Interviewer: The target is a helix-turn-helix transcriptional regulator from Actinomycetes, possibly just one domain of it: MVIFRRLLGEVLRAQRIRQGRTLRQVSADARVSLGYISEIERGQKEASSELLAALCAALDVPLSEILSEVSDAVALEEAALAMQLEDVTLDTTAMEQPLPDAGPRSGDVVASAA

The starting antibody Fv, numbered sequentially along each chain, is: VH: EVQLQESGAELVRPGTSVKMSCKAAGYTFTSYYMGWVKQRPGHGLEWIGDIYPRNGKTNYNEKFKGKATLTADTSSSTAYMQLSSLTSEDSALYYCARLTDDSLGAMDYWGQGTLVTVSA VL: DIVMTQSPASLSASVGETVTITCRASENIDTLLTWYQQKQGKSPQLLVYNADNLAEGVPSRFSGSGSGTQFSLKINSLQPEDFGSYYCQHDFLGTITFGTGTKLEIK

A model of the two together, with the target as the first chain:
Amino acid sequence: MVIFRRLLGEVLRAQRIRQGRTLRQVSADARVSLGYISEIERGQKEASSELLAALCAALDVPLSEILSEVSDAVALEEAALAMQLEDVTLDTTAMEQPLPDAGPRSGDVVASAA
Amino acid sequence: EVQLQESGAELVRPGTSVKMSCKAAGYTFTSYYMGWVKQRPGHGLEWIGDIYPRNGKTNYNEKFKGKATLTADTSSSTAYMQLSSLTSEDSALYYCARLTDDSLGAMDYWGQGTLVTVSA
Amino acid sequence: DIVMTQSPASLSASVGETVTITCRASENIDTLLTWYQQKQGKSPQLLVYNADNLAEGVPSRFSGSGSGTQFSLKINSLQPEDFGSYYCQHDFLGTITFGTGTKLEIK
Repeated sequence: MVIFRRLLGEVLRAQRIRQGRTLRQVSADARVSLGYISEIERGQKEASSELLAALCAALDVPLSEILSEVSDAVALEEAALAMQLEDVTLDTTAMEQPLPDAGPRSGDVVASAA
Repeated sequence: EVQLQESGAELVRPGTSVKMSCKAAGYTFTSYYMGWVKQRPGHGLEWIGDIYPRNGKTNYNEKFKGKATLTADTSSSTAYMQLSSLTSEDSALYYCARLTDDSLGAMDYWGQGTLVTVSA
Repeated sequence: DIVMTQSPASLSASVGETVTITCRASENIDTLLTWYQQKQGKSPQLLVYNADNLAEGVPSRFSGSGSGTQFSLKINSLQPEDFGSYYCQHDFLGTITFGTGTKLEIK
């Protein structure tokens, strides 16, 4: 399952670290406690609209850029999940290779195959 | 390993200034705030202020604005504190300490302290 | 301005006893509370951060707890090296405040 608050936290943390900034500096600039920022970055709390705006302003990054990075991260996880489900389906299909006596399409039934 | 070595004891006259140093080793000096803490007998610990050596940004306790001036020299990995217009109230032990995000702003390593004695 | 008040101000105890020291914040600080130990004649040392996380190398007989405005440091089975002073601390938006301190003396 794709979890928005986790990916948002990761994007915000990566942006802060890329700028060489400490939690303490962002806390002072955003006027948000160190604890709240740490929990947001670790995906432990949801950022309110106001909190997110304050963090983006403190990082001097447009909200649209942050949301674009989160969108990319979400897309990657959705693609990975789709491939995981596809792999399970392929394994099921391989296990259902046509059985000799079951007729032409009974091999479509899920069966184990190596 | 992280080490903070402070300069030696100072015996100074009222109305003068003193400048003490804190030399850092064993970590990236520019990546951590360096804090300064005052301790007088019976008065516990008082935060004076801190400095981020990469860009020289400082935070001061309002009580010490005008009294303390914090600077850092990144080429020598040394933080400095100057105390001005000294009075007997400034006689204390002064620590430098490194602040870390890993412990949410806690001071994880401390110097040995610089004793300042203000005497007529 | 956040005020950090410790109690008791001083405490006498014997080796092997269990003691509890408290720190009260004037405002809700969630879990952003740090404990330091200062042995006689030595620099302070980080003991606990974020209310209940032991710093590296701190013996497990120490434990921190609390949230909001009320915090405790518990020392089980006191050892001779545990005597000294204990301070709590909070960092509010770049302003650091220490508690009033608790001196733990050998009985």

Designer: All structures and binding outcomes here are computed predictions, not measurements.

Interviewer: With H: and L: marking the antibody's heavy and light chains, and target residues unprefixed, the first mutant is L:D91N. What does that aspartate do?

Designer: It sits in CDR-L3, forming a salt bridge with R24 and resting against L34. With asparagine, the modelled interface deteriorates sharply, and no reliable pose emerges. The amide keeps the shape but lacks the charge, which this starting design probably depends on.

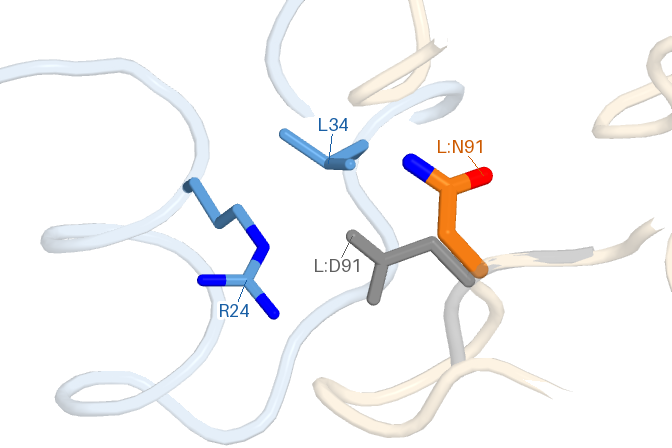
L:D91N near R24 and L34, overlaid on the earlier pose, with the old side chain gray, the new one orange and target residues blue. Only one of the repeated predictions is pictured each time, with dashes for its possible hydrogen bonds; the text counts only contacts that most of the models share.

Interviewer: Nearby, L:L93 lies against R31 and V32. What about L:L93V?

Designer: The modelled interface deteriorates, leaving the binding mode uncertain. Valine is shorter and branches closer to the backbone, so it may not reach that target loop.

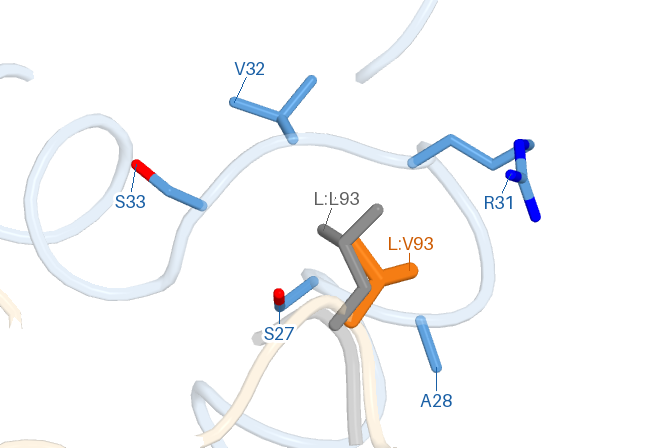
L:L93V with S27, A28, R31, V32 and S33.

Interviewer: Next come H:Y33F and H:N59H together. The CDR-H1 tyrosine packs against R24 and Q25, while the CDR-H2 asparagine grazes R24.

Designer: There is a large deterioration in the modelled interface, and the antibody cannot be placed with confidence. A ring without its hydroxyl may suit these polar neighbours poorly, or histidine may crowd R24. The pair doesn't tell us which.

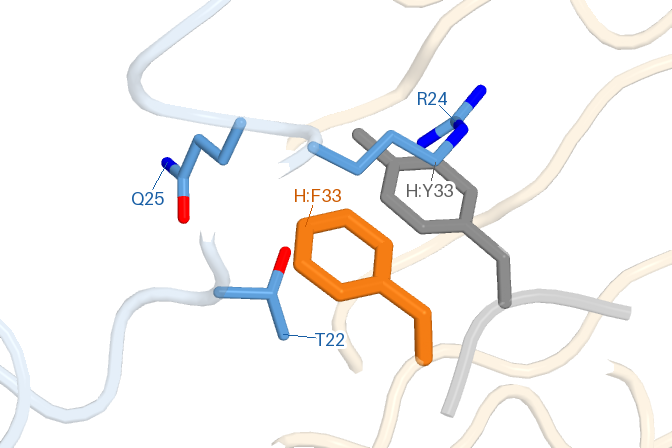
H:Y33F with T22, R24 and Q25.

Interviewer: Suppose H:Y33S replaces that tyrosine instead, along with H:K57H at a CDR-H2 lysine that only brushes D29?

Designer: The modelled interface improves, and this becomes the working design. Serine makes no lasting contact and histidine just skims Q25, so new contacts don't explain the gain. Removing bulk or positive charge near R24 might help, but neither substitution is isolated.

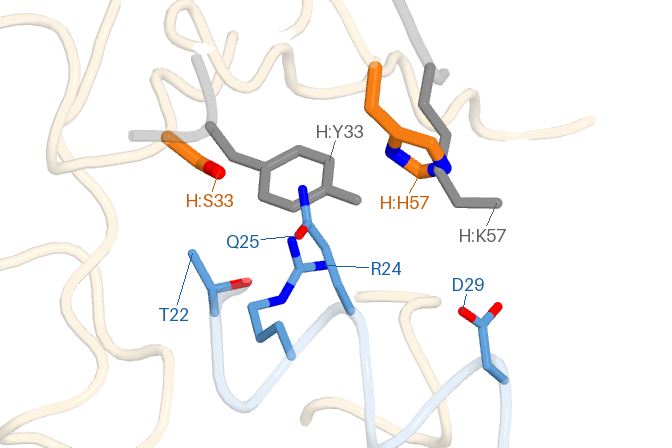
H:Y33S and H:K57H with T22, R24, Q25 and D29.

Interviewer: On that background, H:N59D and H:L99T change two residues at the fringe of R24, the latter in CDR-H3. How do they fare?

Designer: Together they make the modelled interface deteriorate. Neither new side chain keeps hold of the target, although L:L32 now meets G35. Apparently an acid merely placed near the arginine needn't pair with it, and the shorter threonine may give it less cover.

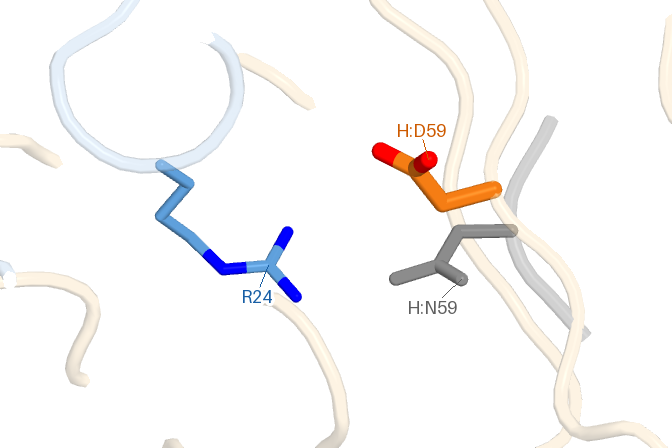
H:N59D with R24.

Interviewer: The serine at H:33 has no persistent contact. What happens with H:S33E?

Designer: This improves the modelled interface and is carried forward. Glutamate forms a salt bridge with R24, hydrogen-bonds to T22 and packs against both. Its length probably lets the carboxylate reach partners that serine cannot, joining H:D50 and L:D91 around the arginine.

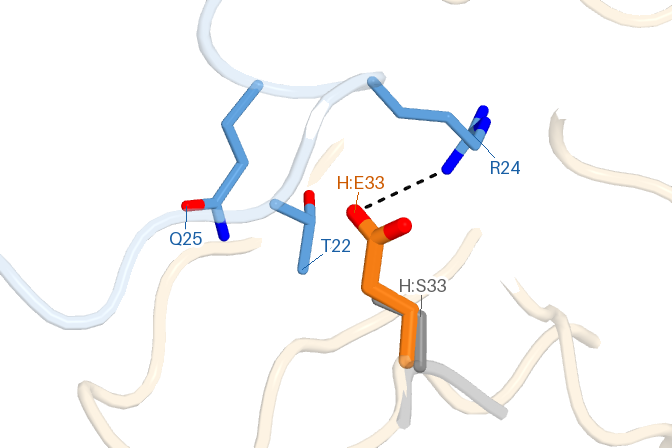
H:S33E with T22, R24 and Q25.

Interviewer: H:D50, in CDR-H2, has its own salt bridge to R24. What does H:D50F do?

Designer: The modelled interface deteriorates substantially. Phenylalanine lies against R24, but the salt bridge is gone, as is the hydrogen bond from the L:G94 backbone to R24. Aromatic rings can stack with arginine, yet here that seems a poor exchange for the polar network.

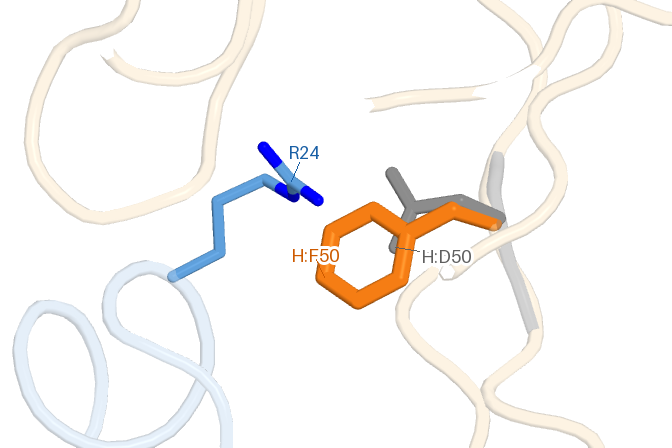
H:D50F with R24, the old binder overlaid on the new pose.

Interviewer: Now take H:D101S with L:I96V. What are the original residues touching?

Designer: H:D101 in CDR-H3 forms a salt bridge with R16, hydrogen-bonds to the L23 backbone and packs against T22 and L23. L:I96 in CDR-L3 grazes R24. In the mutant, the modelled interface deteriorates badly. Serine retains only the L23 packing, while valine still grazes R24. H:Y52 also loses Q25, and added packing by H:H57 and L:L32 doesn't compensate. The aspartate's lost bonds are the likelier cause, though the substitutions come as a pair.

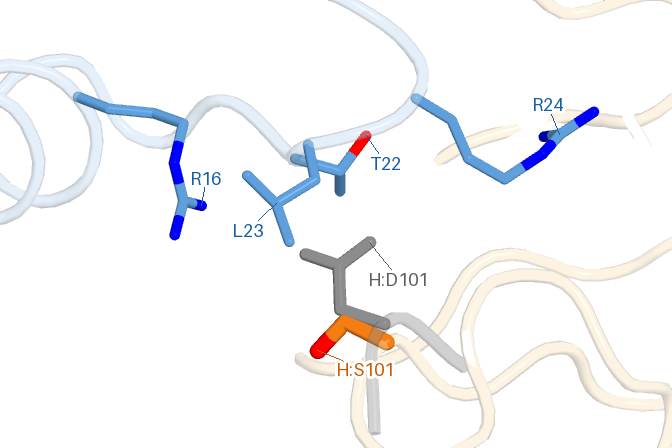
H:D101S with R16, T22, L23 and R24.

Interviewer: The next mutant combines H:E33Q, H:L99E and L:L93S. The glutamate engages T22 and R24, H:L99 now packs against R24, and L:L93 covers R31 and V32.

Designer: A steep deterioration of the modelled interface follows, with no dependable pose. One salt-bridging charge and two hydrophobic side chains disappear at once, so the blame can't be assigned. An acid at H:99 evidently doesn't rescue the combination.

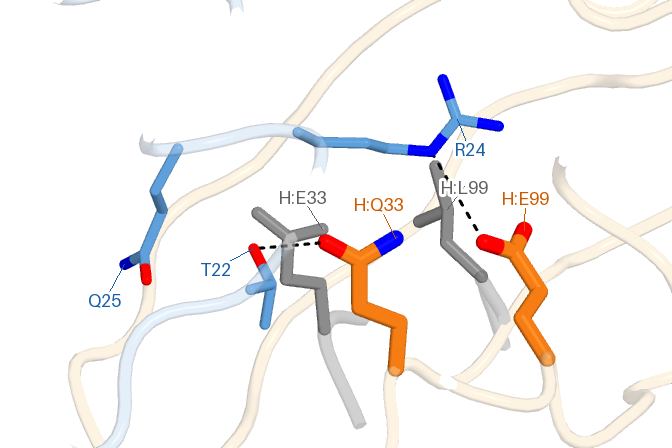
H:E33Q and H:L99E with T22, R24 and Q25.

Interviewer: How about H:Y52F, H:N59L and H:G105F?

Designer: H:Y52 in CDR-H2 hydrogen-bonds to the G20 backbone and rests on T22 and Q25. H:N59 skims R24, and H:G105 in CDR-H3 skims R24 and L34. Here the modelled interface deteriorates. H:F52 keeps only T22, while H:L59 packs against R24 and H:F105 against L23 and L34. The light chain gains packing too, but H:D101 loses its bonds to R16 and the L23 backbone. Perhaps the added bulk displaces CDR-H3, trading well-aimed polar bonds for less useful nonpolar contact.

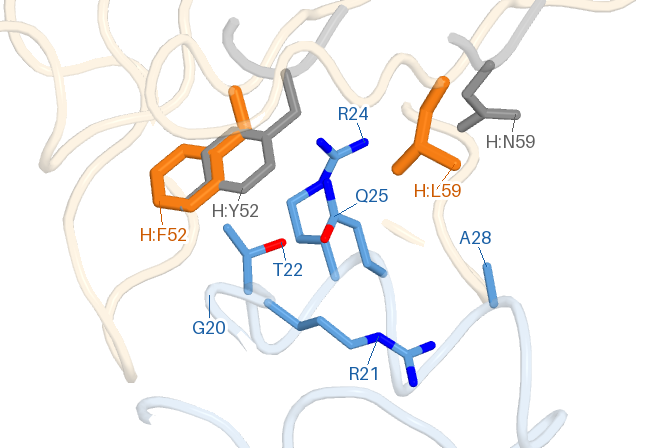
H:Y52F and H:N59L with G20, R21, T22, R24, Q25 and A28.

Interviewer: H:E33Y restores the original tyrosine in place of the glutamate bonded to T22 and R24. It comes with L:T95S, at a CDR-L3 position without a stable contact.

Designer: For that pair, the modelled interface deteriorates markedly. Tyrosine packs against T22, R24 and Q25 and hydrogen-bonds to Q25, while serine just reaches R24. The light chain adds some packing, and H:R54 leaves G20. Losing the glutamate's salt bridge and T22 bond is a plausible cause, though L:T95S may contribute.

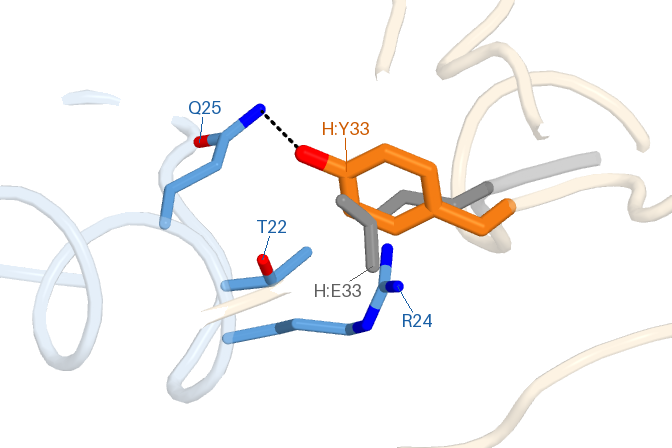
H:E33Y with T22, R24 and Q25.

Interviewer: In CDR-H2, H:N55 lightly contacts G20 and Q25. What comes of H:N55D?

Designer: The modelled interface improves, so the working design takes it on. Aspartate makes a hydrogen bond to Q25. A carboxylate is a stronger acceptor than an amide, which probably firms up a passing contact without adding bulk.

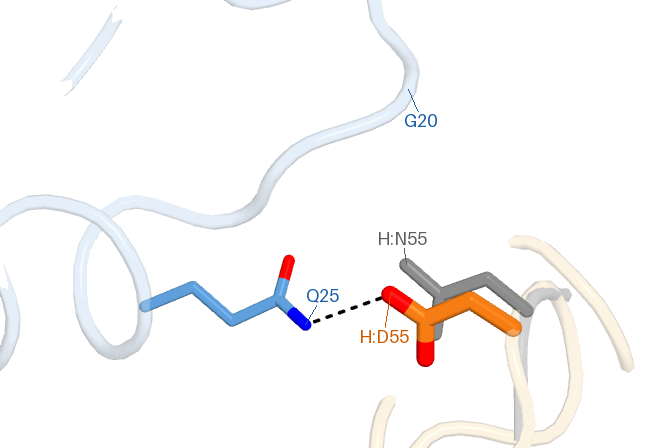
H:N55D with G20 and Q25.

Interviewer: And L:D91R, replacing the light-chain aspartate that pairs with R24?

Designer: That brings a severe deterioration of the modelled interface, with no credible pose. A long, positive side chain would be expected to repel R24 and crowd the site that holds it.

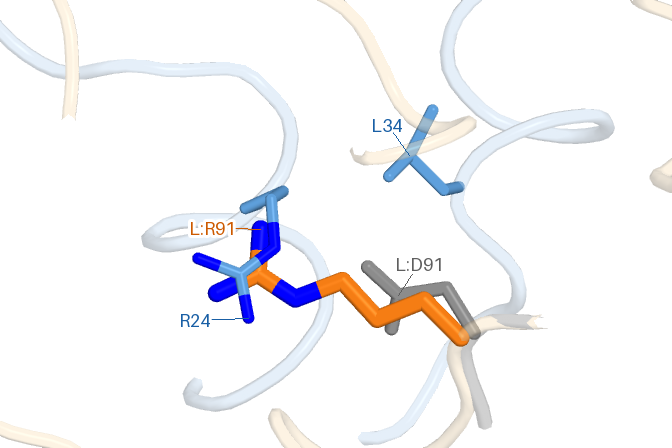
L:D91R with R24 and L34, overlaid on the earlier pose.

Interviewer: Consider H:E33Y with H:H57R and H:M107F. The glutamate holds T22 and R24, the histidine brushes Q25, and the CDR-H3 methionine has no regular target contact.

Designer: The modelled interface deteriorates. Tyrosine packs against R24 and Q25 and again bonds to Q25. H:R57 packs against Q25 and forms a salt bridge with D29, but also approaches the positive R21. H:F107 makes no sustained contact. Elsewhere, gains such as a bond from H:D101 to the R24 backbone come with H:Y52 losing its packing on G20. Both mutants restoring the tyrosine fall short, which suggests glutamate suits this position better, although neither isolates it.

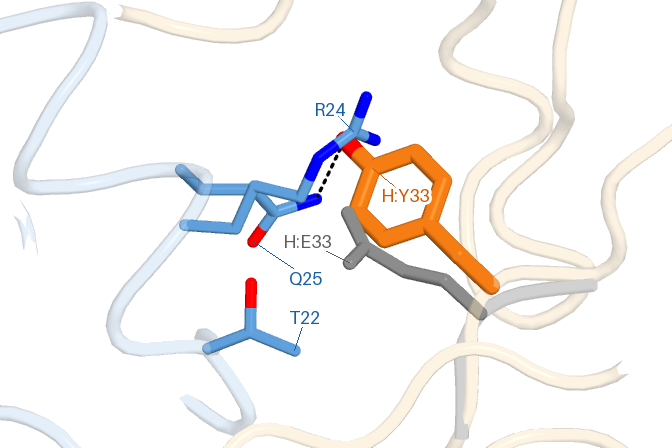
H:E33Y with T22, R24 and Q25.

Interviewer: Then we have L:L32D, L:D91N and L:G94A. What do those positions start with?

Designer: L:L32 in CDR-L1 grazes L34 and G35, L:D91 has its salt bridge, and the L:G94 backbone hydrogen-bonds to R24. With all three changed, the modelled interface improves, giving a new working design. L:D32 packs against S33 and L34 and hydrogen-bonds to the backbone of L34 and G35. These begin a helix, where exposed NH groups typically welcome a carboxylate. L:N91 hydrogen-bonds to R24 and packs against it and L34, and L:A94 keeps the backbone bond. L:D30 also gains a bond to S33, and H:L104 meets S38.

Interviewer: How does that square with L:D91N on its own?

Designer: The surroundings differ. H:E33 now supplies another acid to R24, and L:D32 adds an anchor nearby, so the charge at L:91 may be dispensable. That doesn't show that asparagine itself helps.

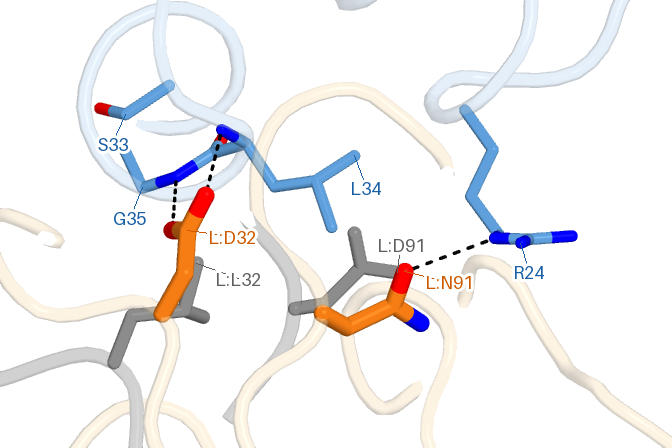
L:L32D and L:D91N with R24, S33, L34 and G35.

Interviewer: What if L:D30E and L:A94P alter the CDR-L1 aspartate bonded to S33 and the alanine whose backbone bonds to R24?

Designer: The result is a deterioration of the modelled interface. Both bonds survive and proline adds contact with A28, but L:L93 loses V32. Proline might reshape CDR-L3, or the more flexible glutamate might cost more to hold still. The contacts don't settle it.

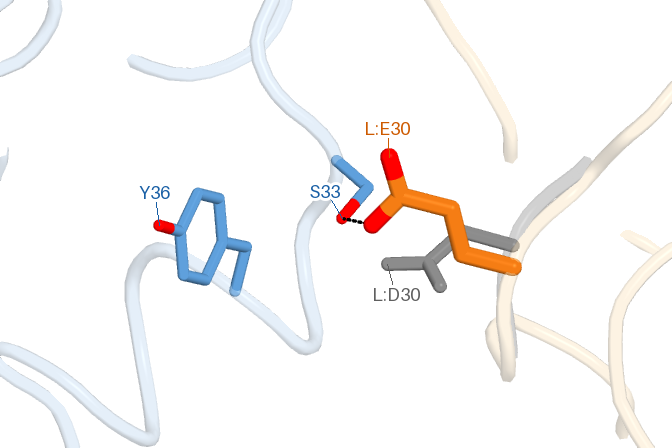
L:D30E with S33 and Y36.

Interviewer: L:D32 packs against S33 and L34 and bonds to the L34 and G35 backbone. What is the effect of L:D32S?

Designer: With serine, the modelled interface deteriorates. It only brushes S33, and the backbone bonds vanish. L:N91 also lets go of R24, and H:L104 of S38. This single substitution supports the idea that the aspartate anchors the helix end and steadies the surrounding contacts.

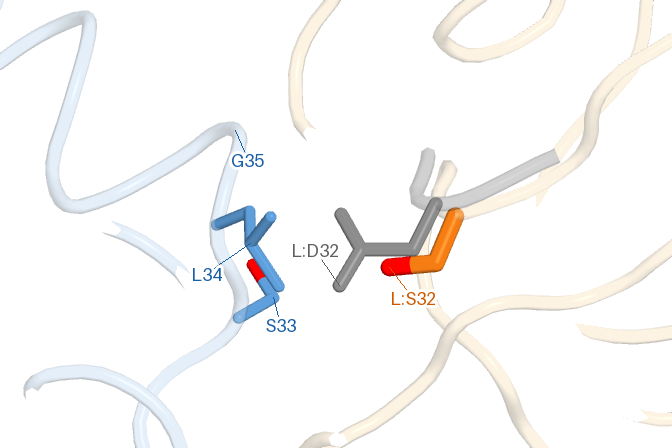
L:D32S with S33, L34 and G35.

Interviewer: Which design comes out best overall?

Designer: The one carrying H:Y33E, H:N55D, H:K57H, L:L32D, L:D91N and L:G94A. Its modelled interface is confidently placed and greatly improved over the start. Its sequence is: VH: EVQLQESGAELVRPGTSVKMSCKAAGYTFTSYEMGWVKQRPGHGLEWIGDIYPRDGHTNYNEKFKGKATLTADTSSSTAYMQLSSLTSEDSALYYCARLTDDSLGAMDYWGQGTLVTVSA VL: DIVMTQSPASLSASVGETVTITCRASENIDTDLTWYQQKQGKSPQLLVYNADNLAEGVPSRFSGSGSGTQFSLKINSLQPEDFGSYYCQHNFLATITFGTGTKLEIK

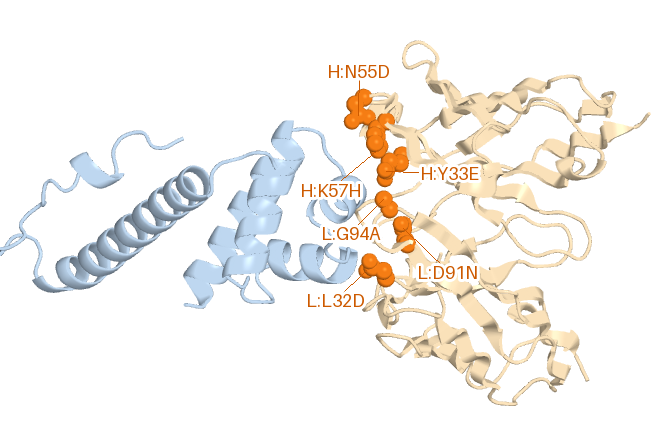
The whole final complex, with the target pale blue, the binder pale orange and side chains that differ from the start as orange spheres.

Interviewer: So what does this target want from a binder?

Designer: The predictions favor an acidic, polar site around R24: glutamate at H:33, aspartate at H:50 and a backbone hydrogen bond from L:94, with leucine at H:99 alongside. L:91 suits aspartate, with asparagine tolerated in the final setting.

Around that centre, they favor aspartates with specific partners: H:101 for R16 and the L23 backbone, H:55 for Q25, L:30 for S33, and L:32 for the backbone of L34 and G35. Tyrosine at H:52 supplies a bond to the G20 backbone, and leucine at L:93 covers R31 and V32.

They disfavor a positive charge at L:91, aromatic replacements for the acids around R24, and shortening L:L93 or the anchoring aspartates. Extra packing tends not to repay a lost polar bond, and an added acid seems useful only where it reaches a partner.